User: The target is a putative polyglutamine synthesis accessory protein from Actinomycetes.

Target sequence: MAYLPEVSAATAGALAERIAGTVRPADLVVVSVHWGSNWGHEVPDEHVEFAHALVDAGVHVVHGHSSHHPRPVERYRGRLILYGCGDLIDDYEGIGGQETYRPELRLLHLPTLDAATGELRRLRLVPVRMRRMRLQPATPAEAGWLADLLDALGRPSGTRFIRTPEGVLTLR

Starting minibinder sequence: MRVGVFVFRFRPEDEDVVRDNDDDAVLLRAVRDDDTVTLAQAFIASRRNRRAENFDELIDERLREFRREVDEDRRR

A model of the two together, with the target as the first chain:
């Protein structure tokens, strides 16, 4: 694990140079970044610039986390950027005062990438809720709410999700 | 303010990768096929790095299921 002093074009460039020095041609590269606030759907311009710089430099997936709820999903130059995946599991029973975000609703993220190019072939999201240390399937209404949220957050980048009969969200 | 970053490099010989630190865990599991890699990605915000009782079973079943679906799509 590495620590960056900030999220910026400069720190993206420095990180990309270190990655390039250690990457083999057949490697797929995922950068997992803990950034931003715990609450709020807004994505700072600096985060977008950072993620785009990493993808432009050859990173195949940017995996953002910190928020207790989803942030936008973007497909950029055929590659996946997740600005905030939320917590799949946490210890925070009773995170009060933020009920409109519905933090009890979670998503397991399952992207499928082209092995040769790293381009996103498919993204499936499995809606679940955490209760008493078990992951339970989300109800159809809960899955629909998450899909509608993700569609709204992804509208500027054209990101849309379809629900399967099994309640899985699939990136269109 | 410091920003934590993990860099995961999935090599052709790799199948499963899990990374965590003392406070939080970033899970990344991978299943590689001839043409695709399917990942399971999760952030676990637990002071004791605890998992749900059915966590591993859920991840394994979804990875197998979605791998089969990719194979079927290829044949179309």
């Amino acid at each position: 694990m590495a620590y960056l002093p900030e999220v910026s074009a400069a720190t993206a460039g420095a990180l990309a140079e270190r990655i390039a020095g250690t990457v083999r041609p057949a490697d797929l590269v995922v950068v997992s970044v803990h950034w931003g606030s715990n609450w709020g759907h807004e994505v700072p311009d600096e985060h977008v610039e950072f993620a785009h710089a990493l993808v432009d430099a050859g990173v195949h997936v940017v995996h953002g986390h910190s928020s207790h709820h989803p942030r936008p999903v973007e497909r950029y130059r055929g590659r996946l950027i997740l600005y905030g995946c939320g917590d799949l599991i946490d210890d925070y029973e009773g995170i009060g005062g933020q009920e409109t975000y519905r933090p009890e609703l979670r998503l397991l993220h399952l992207p499928t990438l082209d092995a040769a190019t790293g381009e996103l072939r498919r993204l499936r999201l499995v809606p679940v809720r955490m209760r008493r240390m078990r992951l339970q399937p989300a109800t159809p209404a809960e899955a629909g709410w998450l899909a509608d949220l993700l569609d709204a957050l992804g509208r500027p980048s054209g990101t849309r999700f379809i629900r399967t009969p099994e309640g899985v969200l699939t990136l269109r | 303010m410091r920003v934590g970053v993990f860099v995961f490099r999935f090599r052709p010989e790799d199948e499963d990768v899990v990374r965590d630190n003392d406070d939080d865990a970033v899970l990344l599991r991978a299943v590689r096929d001839d043409d695709t890699v399917t990942l399971a990605q999760a952030f676990i915000a637990s002071r004791r790095n605890r998992r749900a009782e059915n966590f591993d079973e859920l991840i394994d079943e979804r990875l197998r299921e979605f791998r089969r679906e990719v194979d079927e799509d290829r044949r179309r």

Advisor: All structures and binding outcomes here come from computed models of the complex, not from measurement.

User: What do A45L and R51N do in the first step?

Advisor: They are predicted to be tolerated, and the start remains the running best. Binder loop residue 45 keeps its contacts with target Ile89 and Asp90 and adds a backbone hydrogen bond to Asp91. Position 51 only grazes the target with either side chain.

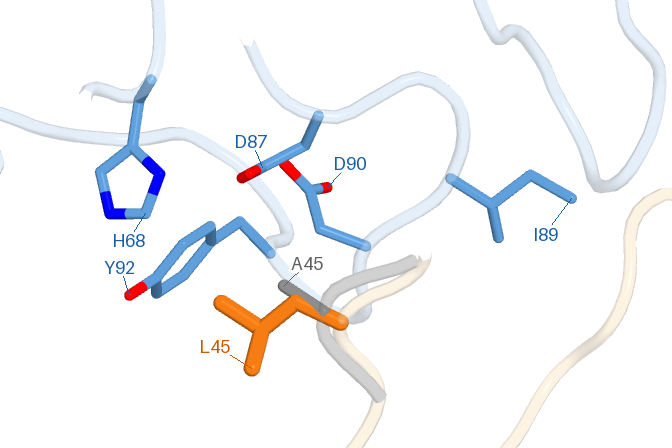
A45L near target Asp87, Ile89 and Asp90, with the old side chain gray, the new one orange and target residues blue. Dashes in these pictures mark polar contacts in a single prediction; the text counts only contacts that most of the models share.

User: What about R32W?

Advisor: Expected affinity hardly changes, so the replacement is not kept. On this binder strand, tryptophan rests against target Leu28 and Ala115, which arginine only brushed, but the binder's own Leu28 loses touch with target Val30.

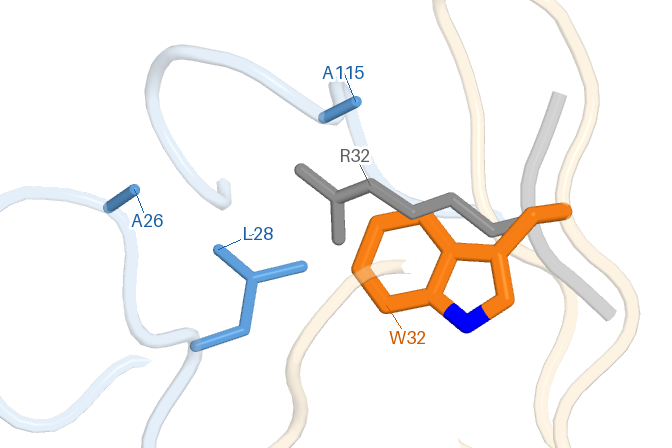
R32W beside target Ala26, Leu28 and Ala115.

User: And F66E?

Advisor: This is predicted to boost binding and becomes the running best. Glutamate in the binder's helix preserves phenylalanine's contacts with target Leu110 and Arg124 while adding salt bridges to Arg122 and Arg124. An acid probably suits this positively charged patch better than an aromatic ring.

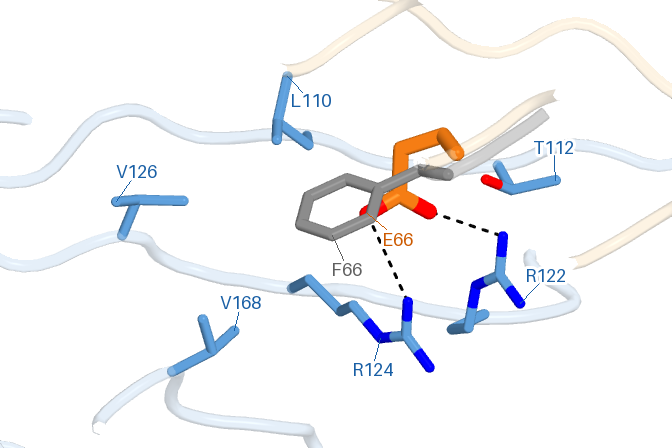
F66E among target Leu110, Arg122 and Arg124.

User: How do T38V and F43T fare?

Advisor: Together they are expected to enhance affinity, and both strand replacements carry forward. Binder Val38 trades a hydrogen bond to target Thr112 for nonpolar contact. The smaller Thr43 leaves target His34, stays against His65 and makes backbone hydrogen bonds with Leu88 and Ile89. Binder Leu39 also reaches target Leu113. The strand may sit more snugly, though neither replacement can be credited alone.

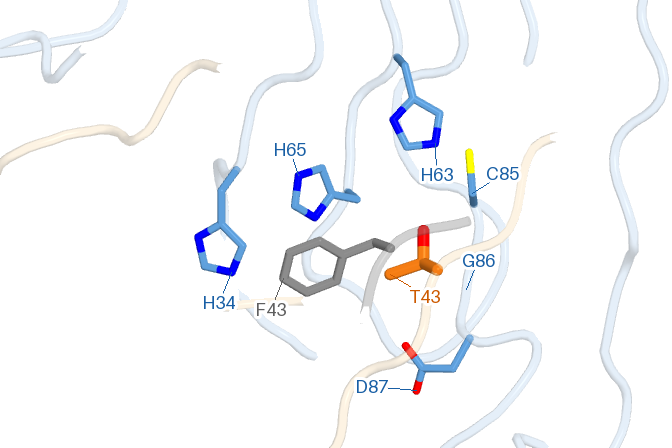
F43T with target His34, His63 and His65.

User: What happens with R11K and D23E?

Advisor: Predicted binding stays about level, and neither is kept. In a binder loop, Lys11 gives up arginine's salt bridge to target Asp27 but also escapes the like charge of target Arg24, effects that may cancel. Binder position 23 has no lasting target contact either way.

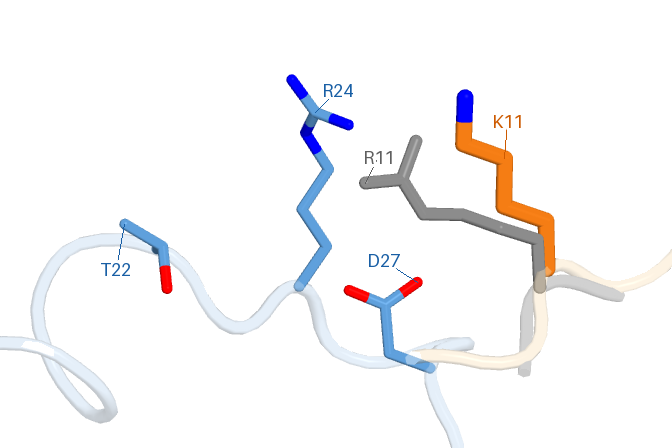
R11K near target Thr22, Arg24 and Asp27.

User: And E13Q with D35E?

Advisor: These loop replacements are predicted to be tolerated, leaving the running best unchanged. Binder Glu35 retains the backbone hydrogen bond to target Ala115 but loses the salt bridge to Arg121, which seems dispensable. Neither residue at binder position 13 engages the target steadily in this comparison.

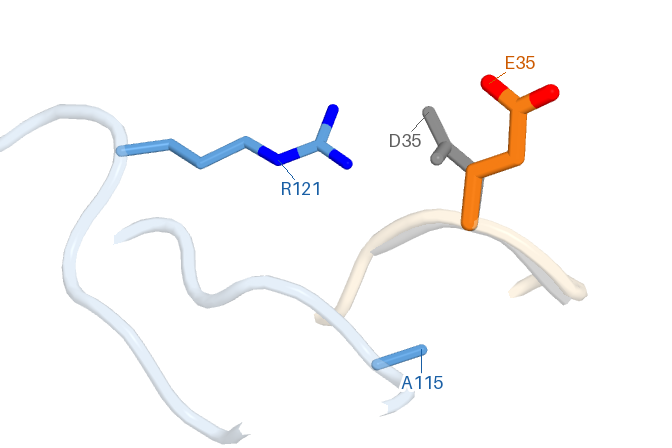
D35E beside target Ala115 and Arg121.

User: What follows from R11P and L39K?

Advisor: The pair is predicted to be severely damaging and is dropped. The binder can no longer be placed reliably, so its new contacts are unknown. Its strand residue Leu39 lay against target Pro111 and Leu113, where burying a charge could be costly. Proline also removes binder Arg11's salt bridge and restricts the backbone, so either replacement could be responsible.

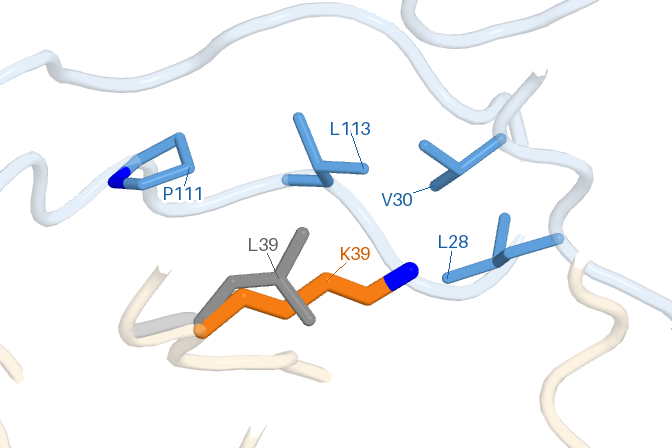
L39K with target Leu28, Val30, Pro111 and Leu113.

User: How about R32A and L39M?

Advisor: Expected affinity is about the same, so neither carries forward. Binder Met39 keeps leucine's contacts and reaches target Val30, consistent with a preference for nonpolar side chains here. Ala32 gives up arginine's contact with target Leu28 and its hydrogen bond to the Ala115 backbone.

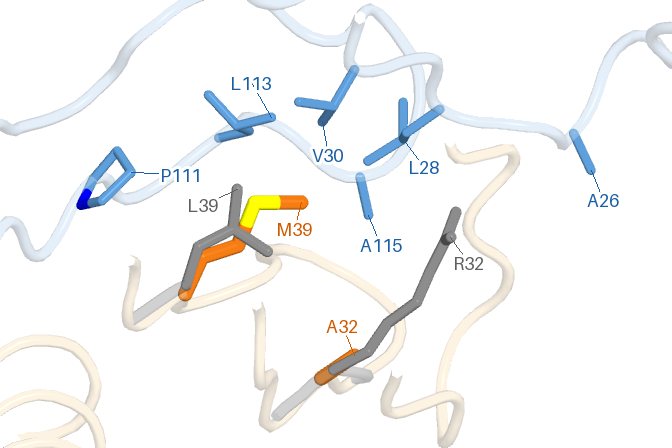
L39M and R32A with target Leu28, Val30, Pro111, Leu113 and Ala115.

User: What do R11W and V26L do?

Advisor: They give a comparable predicted binder, and the running best stands. Binder Trp11 loses arginine's contacts with target Arg24 and Asp27, while strand residue Leu26 touches target His63 but no longer His65. Binder Met1 takes over from Val3 in pairing with target Leu4.

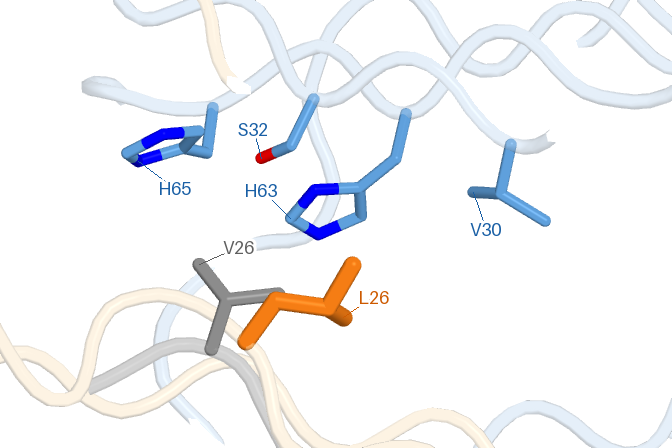
V26L near target His63 and His65.

User: And N54Y with D73W?

Advisor: This step is expected to reduce affinity and is discarded. Binder Tyr54 still touches target Leu135 but loses asparagine's hydrogen bond to that backbone and its contact with Arg134. Its loop neighbours Ala52 and Glu53 lose contacts too. In the helix, Trp73 forfeits the salt bridge to target Arg122. Lost polar pairing at either site could explain the result.

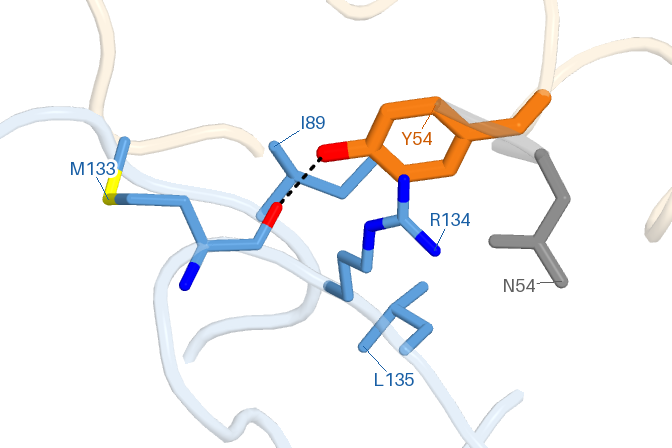
N54Y beside target Met133, Arg134 and Leu135.

User: What does A52Q do?

Advisor: It is predicted to be tolerated but is not adopted. The binder's loop alanine nestled against target Met130, Arg134 and Leu135, whereas glutamine finds no stable partner. The contacts do not explain why this costs so little.

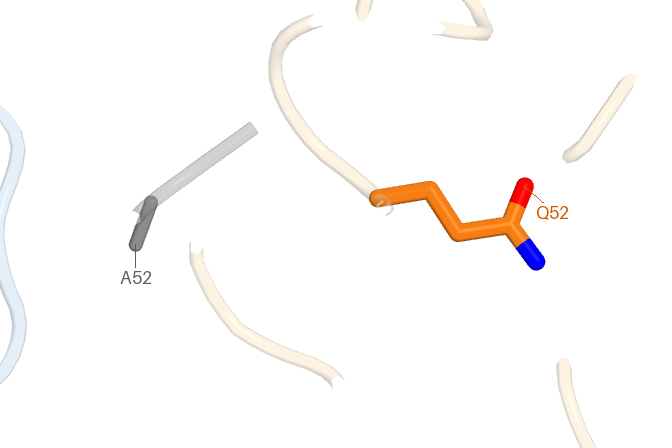
A52Q, with the old binder laid onto the new pose and no target residue close enough to draw.

User: And V26M?

Advisor: Predicted binding is essentially unchanged, so valine stays. Like leucine at this binder position, methionine keeps target His63 and lets go of His65, suggesting that several nonpolar shapes fit.

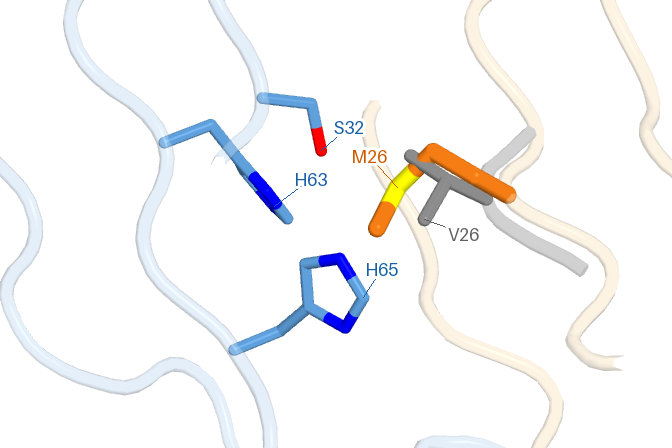
V26M with target Ser32, His63 and His65.

User: How do R51L and V70G fare?

Advisor: They make a poorer predicted binder and are set aside. Binder position 51 remains at the fringe of the interface, while Gly70 loses valine's contact with target Thr112. Glycine also tends to destabilize helices, making it the likelier cause, although this step does not isolate it.

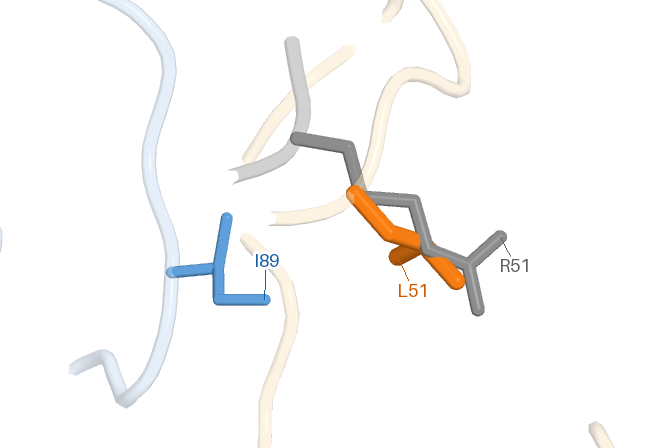
R51L near target Ile89.

User: What about V5T with V26L?

Advisor: The combination is predicted to be advantageous and becomes the running best. On the binder's first strand, Thr5 keeps valine's backbone pairing with target Ala2 and its contacts with Leu4 and Leu15, loses Val33, and adds a side-chain hydrogen bond to the Ala2 backbone. Binder Leu26 again touches target His63 without His65. Threonine may help by offering a hydroxyl on a valine-like shape, but neither replacement appears alone.

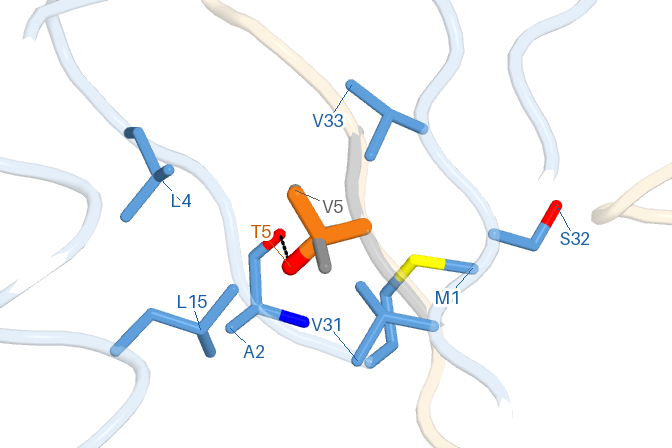
V5T among target Ala2, Leu4, Leu15 and Val33.

User: What does T36H do?

Advisor: It is predicted to diminish binding, so threonine stays. Histidine on this binder strand keeps target Thr112 and reaches Arg121, but binder Asp35 loses its salt bridge to that arginine, and binder Glu66 loses contact with target Leu110. Since that bridge seemed dispensable earlier, the larger ring may be disturbing the local fit more broadly.

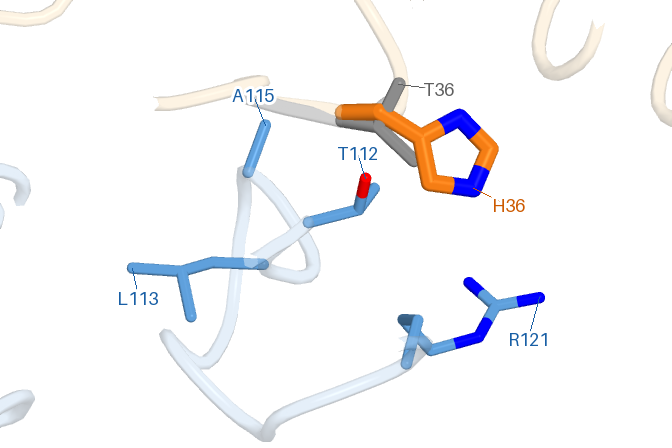
T36H beside target Thr112 and Arg121.

User: And V3S together with T36H?

Advisor: The pair is expected to reduce affinity and is not kept. Binder Ser3 maintains strand pairing with target Leu4 and now leans against it, but loses valine's contacts with Glu6 and Val7. Binder Thr5 loses its side-chain hydrogen bond, while His36 still touches target Thr112. Because T36H alone is predicted to be damaging, serine's share is unclear.

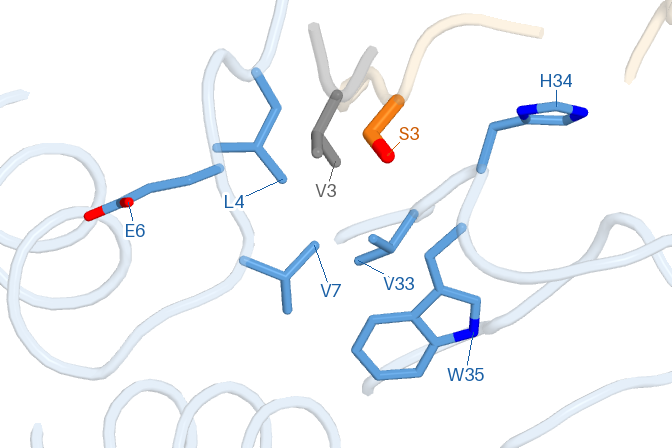
V3S near target Leu4, Glu6 and Val7.

User: Which design is best overall?

Advisor: The one carrying V5T, V26L, T38V, F43T and F66E. It is a far better predicted binder than the start, with a confidently modelled interface.

Final sequence: MRVGTFVFRFRPEDEDVVRDNDDDALLLRAVRDDDTVVLAQATIASRRNRRAENFDELIDERLREERREVDEDRRR

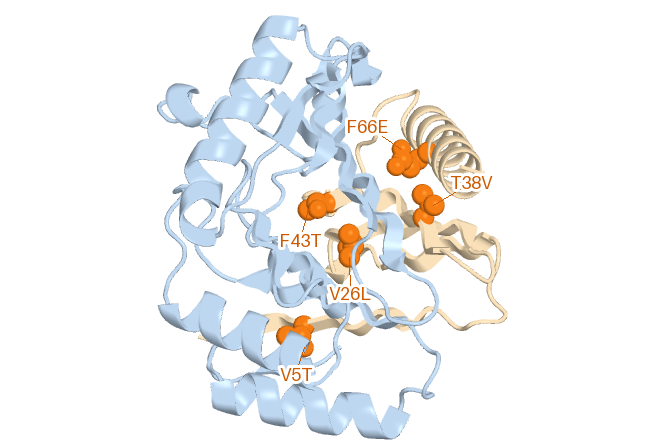
The whole final complex, with the target pale blue, the binder pale orange and side chains that differ from the start as orange spheres.

User: What does this target want from a binder?

Advisor: The predictions favor backbone pairing along binder residues 3 to 10 and 35 to 45. These stretches suit compact branched side chains, including Thr5, Thr36, Val38 and Thr43, though only position 36 is varied alone. Position 39 appears to want a nonpolar residue, leucine or methionine, against target Pro111 and Leu113.

In the binder's helix, the predictions favor acids facing target Arg122 and Arg124: most clearly Glu66, accompanied by Glu69 and Asp73. Binder Val70 supplies nonpolar contact with target Thr112, and loop residue Asn54 hydrogen-bonds to the backbone of target Leu135. Binder positions 26, 32 and 52 are more permissive.

The models argue against histidine at 36 and against the pairs N54Y with D73W, R51L with V70G and, above all, R11P with L39K.